# Nanobody variants against a bacterial YdhG-like domain-containing protein

Target, a bacterial YdhG-like domain-containing protein (possibly one domain of it): MGKIKNPQVAKVFNNYPSHLRQKLMLLRQLVLDVASEHKISDTLEETLKWGEPSYLTKTGSTVRIDWKSSAPEQYAMYFHCQTRLLDTFKELYSDKLKFEGNRAIIFHQDDEIPIDEVKHCILLSLTYHDRKHLTMLGI

Starting nanobody, numbered sequentially along the chain: EVQLVESGGGLVQPGGSLTLSCAASGFTGSIPLYAWYRQAPGKKRELVAFITKRGKTEYMDSVKGRFTISRDNAKNSVYLQMNSLRAEDTAVYYCAASLARLPPFSWGQGTLVTVSS

All structures and outcomes here were predicted by computation, and none was measured in an experiment.

## Step 1: S98L

S98L, in the binder's CDR3, gave a better predicted binder and entered the working design. Serine had only grazed target H120 and I139, whereas leucine rested against target L92 and H120. The larger, nonpolar side chain probably filled space between these two helical residues.

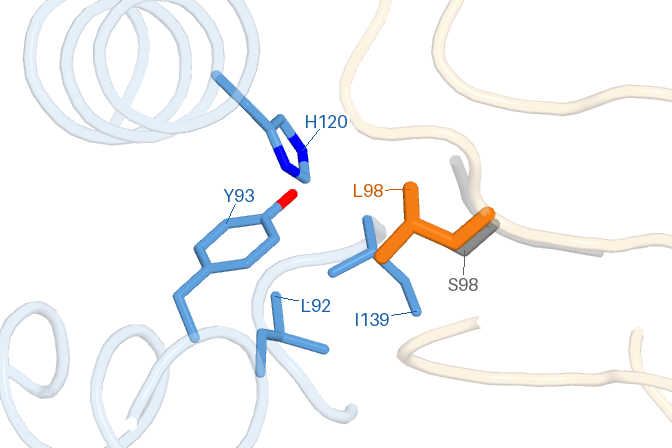
S98L with target L92, Y93, H120 and I139, showing the old side chain in gray, the new one in orange and target residues in blue. In every panel, a dashed line is a polar contact in that particular model; the text counts only contacts that most of the models share.

## Step 2: K56S

The CDR2 replacement K56S was expected to hurt, so lysine stayed. Lysine had lain against target E91, and serine formed a hydrogen bond to that residue instead. The bond apparently did not make up for losing a long, positive side chain beside the glutamate.

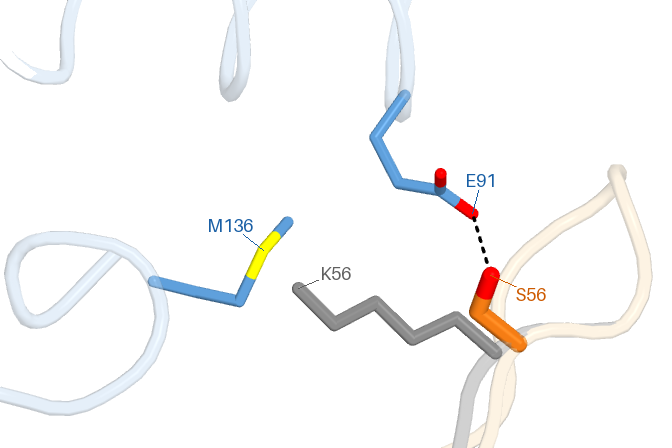
K56S beside target E91 and M136.

## Step 3: P103F

P103F in CDR3 was superior by the score and was carried forward. Proline had made no consistent contact, while phenylalanine reached target H120 and L123. Covering this helical surface with an aromatic ring seemed to outweigh two losses: the salt bridge from binder R54 to target E91, and the contact of binder L102 with target H38.

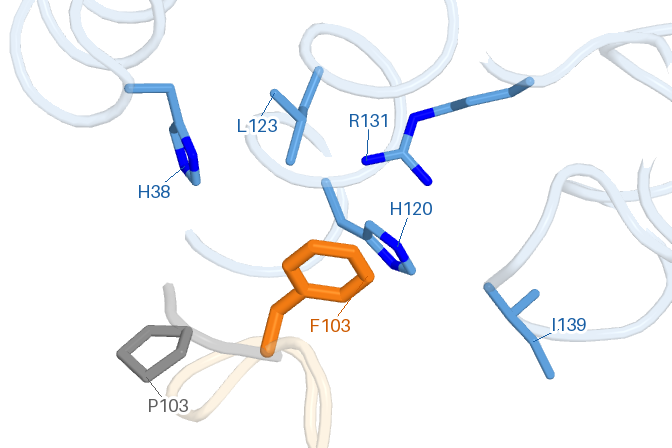
P103F with target H38, H120, L123, R131 and I139.

## Step 4: A100G

With A100G in CDR3, the design became a far poorer predicted binder, and alanine was retained. Its methyl group had nestled against target Y93, D116 and E117, which glycine hardly reached. Lost packing was the likely cause, perhaps along with a more flexible loop.

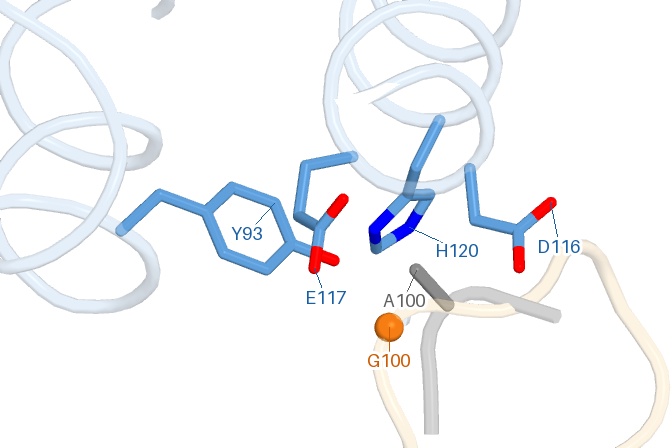
A100G among target Y93, D116, E117 and H120.

## Step 5: P32N

P32N in CDR1 was inferior by the score and was dropped. Proline had contacted target L92 and Y93. Asparagine stayed against Y93 and hydrogen-bonded to the L92 backbone, and binder R54 regained its salt bridge with target E91. These polar gains appeared to be worth less than the fit or rigidity of the proline ring.

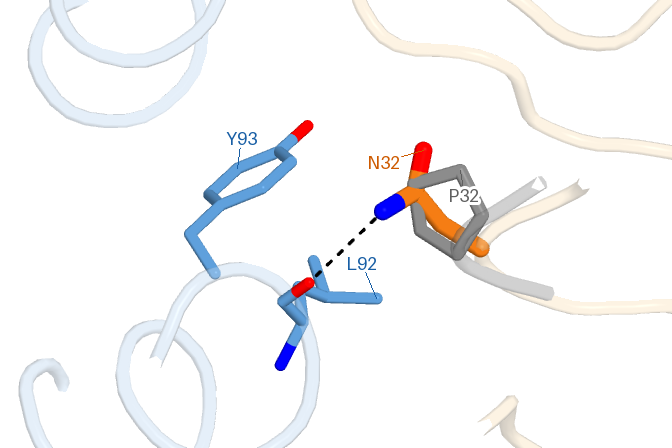
P32N next to target L92 and Y93.

## Step 6: F50T+T52H+F103L

F50T+T52H+F103L, spanning CDR2 and CDR3, was expected to hurt greatly and was not adopted. In the working design, binder F50 had covered target T135 and M136, binder T52 had touched target M136 and hydrogen-bonded to target E91, and binder F103 had met target H120 and L123. The variant could not be placed reliably on the target. Removing two aromatic rings and enlarging a small polar residue could each have contributed, but their effects were not separated.

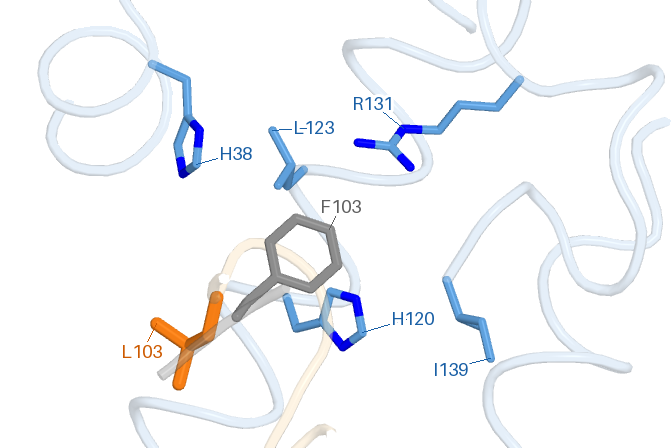
F103L with target H38, H120, L123, R131 and I139, with the variant overlaid on the earlier design's pose.

## Step 7: L33D

L33D in CDR1 made a much poorer predicted binder, leaving the working design unchanged. Leucine had sat against target L92 and I139, and with aspartate the model found no dependable binding arrangement. A charged group would probably be costly to bury between these hydrophobic side chains.

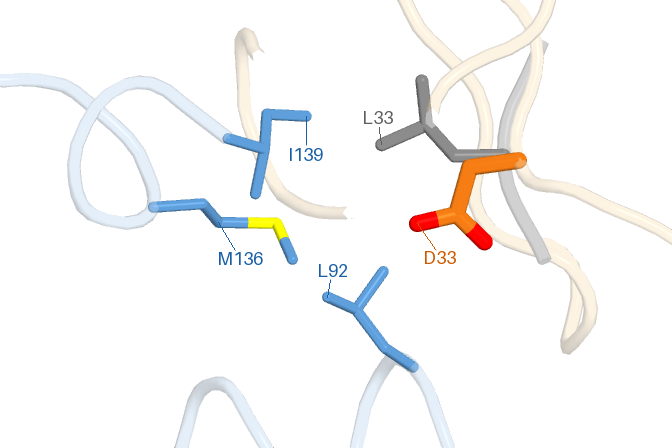
L33D superimposed on the earlier design's pose, with target L92, M136 and I139.

## Step 8: K56R+E58D+P104G

K56R+E58D+P104G was far superior by the score, and all three replacements joined the working design. In CDR2, arginine lay against target E91 and M136, as lysine had in the preceding design, while the shorter aspartate largely withdrew from target T135. Neither proline nor glycine at CDR3 position 104 held a lasting contact. Elsewhere, binder F103 gained target K119, and binder T52 lost target M136.

These modest shifts did not explain so large a gain. Glycine may have let CDR3 settle differently, but no single replacement could be credited.

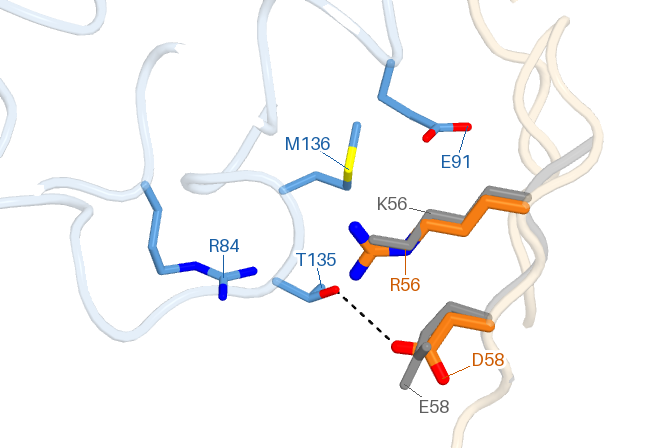
K56R+E58D with target R84, E91, T135 and M136.

## Step 9: A100S

The CDR3 replacement A100S was expected to hurt substantially and was set aside. Serine kept alanine's contacts with target Y93, D116 and E117 and added a hydrogen bond to E117, so the contacts alone did not account for the result. Crowding, or the cost of stripping water from the hydroxyl, may have exceeded the value of the bond.

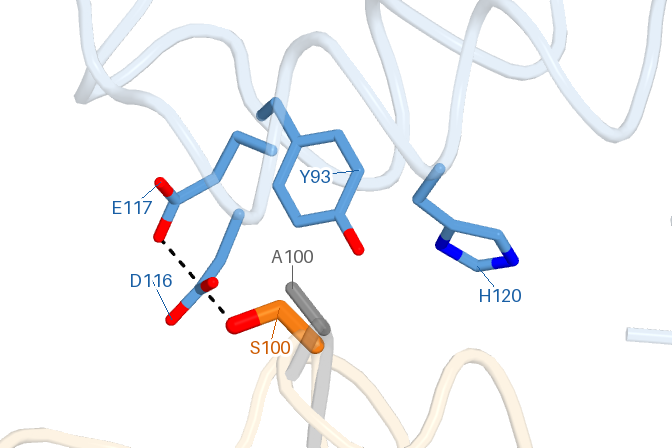
A100S among target Y93, D116, E117 and H120.

## Step 10: P32V

P32V in CDR1 proved far inferior by the score, and proline remained. Valine touched the same target residues, L92 and Y93, but binder L33 and L98 both lost contact with target L92. Together with the asparagine result, this suggested that proline supplied a local shape that neither substitute reproduced.

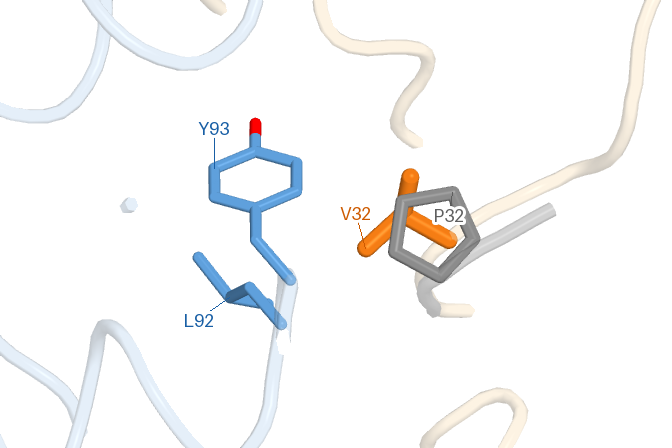
P32V next to target L92 and Y93.

## Step 11: L33I+R54E+F103Y

L33I+R54E+F103Y, with one replacement in each CDR, gave a poorer predicted binder and was not kept. Isoleucine preserved the contacts with target L92 and I139. Binder R54 had leaned on target E91 and hydrogen-bonded to the target K90 backbone, whereas glutamate only brushed target E91 and S94, possibly because like charges repelled. Tyrosine retained phenylalanine's contacts, reached target V34 and hydrogen-bonded to target E37.

Hydrogen bonds also appeared from binder S30 to target D95 and from binder K53 to the target L92 backbone, along with a salt bridge from binder R56 to target E91. However, binder T52 lost its hydrogen bond to target E91, and binder L98 parted from target L92. This step alone could not apportion the decline.

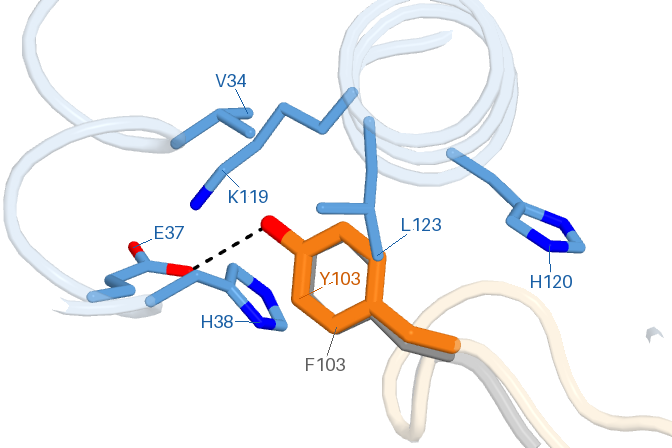
F103Y with target V34, E37, H38, K119, H120 and L123.

## Step 12: L33I

On its own, L33I in CDR1 was expected to hurt greatly, so leucine stayed. Both isomers contacted target L92 and I139, leaving the drop unexplained by contacts. Isoleucine branches closer to the backbone and may have fitted less comfortably. The milder decline in step 11 suggested that R54E, F103Y or both had partly compensated there.

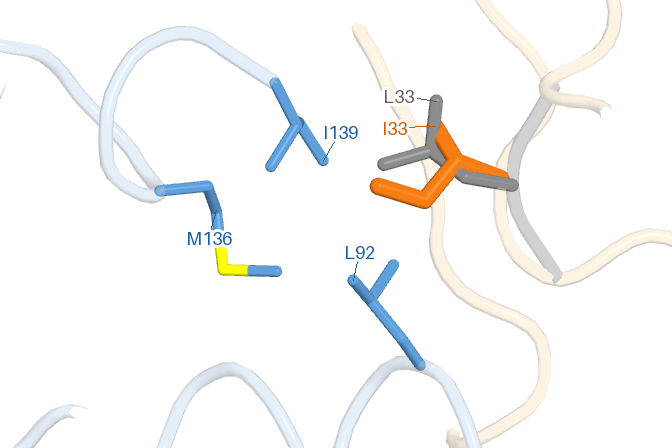
L33I beside target L92, M136 and I139.

## Step 13: K53R+L99T+L102R

By the score, K53R+L99T+L102R was far inferior, and it was discarded. At CDR2 position 53, arginine kept the salt bridge to target D95 and added a hydrogen bond to the target L92 backbone. CDR3 positions 99 and 102 had no persistent target contact before or after. The contacts thus offered no explanation, although exchanging two leucines for polar residues might have altered the loop's shape.

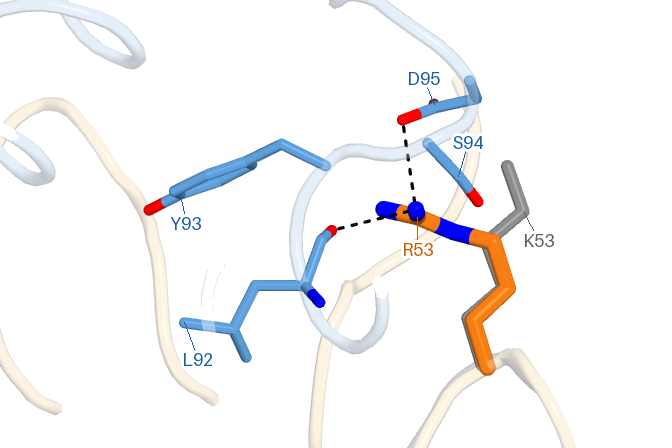
K53R with target L92, Y93, S94 and D95.

## Step 14: R56L

R56L in CDR2 was about level by the score, and the working design kept arginine. Leucine maintained contact with target E91 but not with target M136. A positive charge therefore seemed dispensable in this design, and serine's decline in step 2 may have reflected its small size.

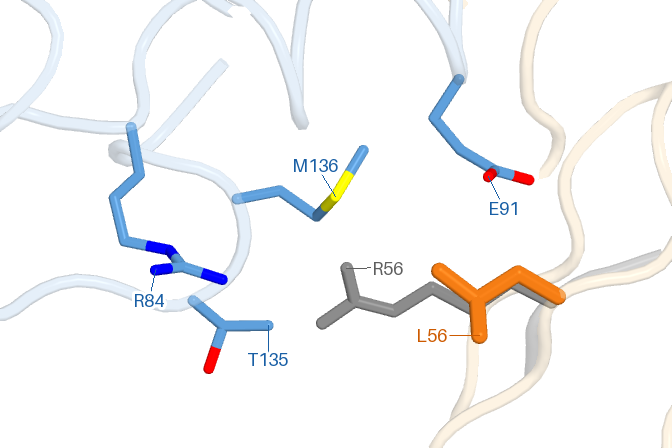
R56L with target R84, E91, T135 and M136.

## Step 15: A100N

A100N in CDR3 yielded a far poorer predicted binder and was rejected. Alanine had fitted against target Y93, D116 and E117, but the variant's placement on the target was uncertain. Alongside the glycine and serine results, this pointed to a tight site suited to a methyl group.

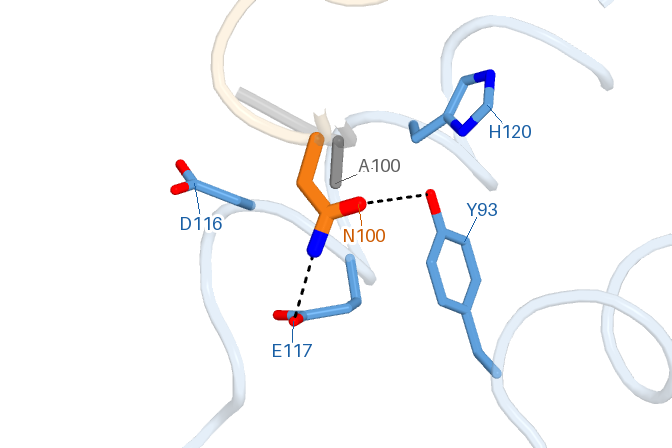
A100N overlaid on the earlier design's pose, with target Y93, D116, E117 and H120.

## The final design and what the predictions favored

The best design came from step 8 and carried K56R+E58D+S98L+P103F+P104G. It was a far better predicted binder than the starting nanobody, and its interface was modelled with confidence.

Final sequence: EVQLVESGGGLVQPGGSLTLSCAASGFTGSIPLYAWYRQAPGKKRELVAFITKRGRTDYMDSVKGRFTISRDNAKNSVYLQMNSLRAEDTAVYYCAALLARLFGFSWGQGTLVTVSS

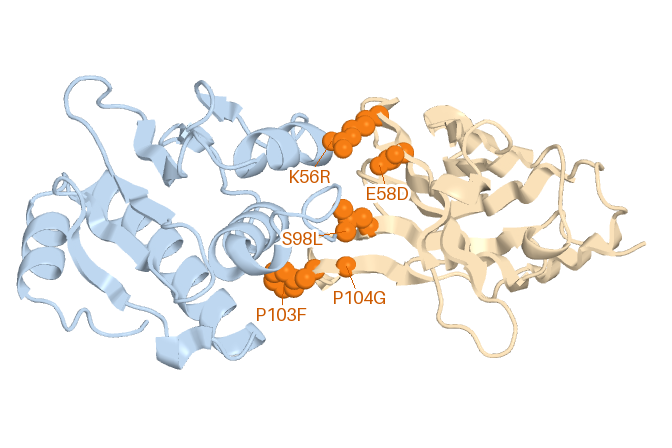
The whole final complex, with the target in pale blue, the binder in pale orange and side chains that differ from the start as orange spheres.

The predictions favored closely fitted nonpolar side chains against the target's helices. In CDR3, that meant leucine at 98 against target L92 and H120, alanine at 100 against target Y93, D116 and E117, and an aromatic ring at 103 across target H38, K119, H120 and L123. In CDR1, it meant proline at 32 and leucine at 33, both against target L92.

CDR2 supplied the polar links: binder T52 to target E91, binder K53 to target D95, and binder R54 to the target K90 backbone. Binder position 56 appeared to need enough bulk to lie against target E91, while D58 and G104 in the binder were supported only in combination with R56. Binder F50 on target T135 and M136, binder R101 on target D116 and binder F105 on target I139 completed the interface, though none was varied alone.

The predictions argued against shrinking or enlarging binder A100, replacing binder P32, or putting a negative charge or a branch near the backbone at binder position 33. They also disfavored trading a well-fitted side chain for a new hydrogen bond, as at binder positions 32, 56 and 100.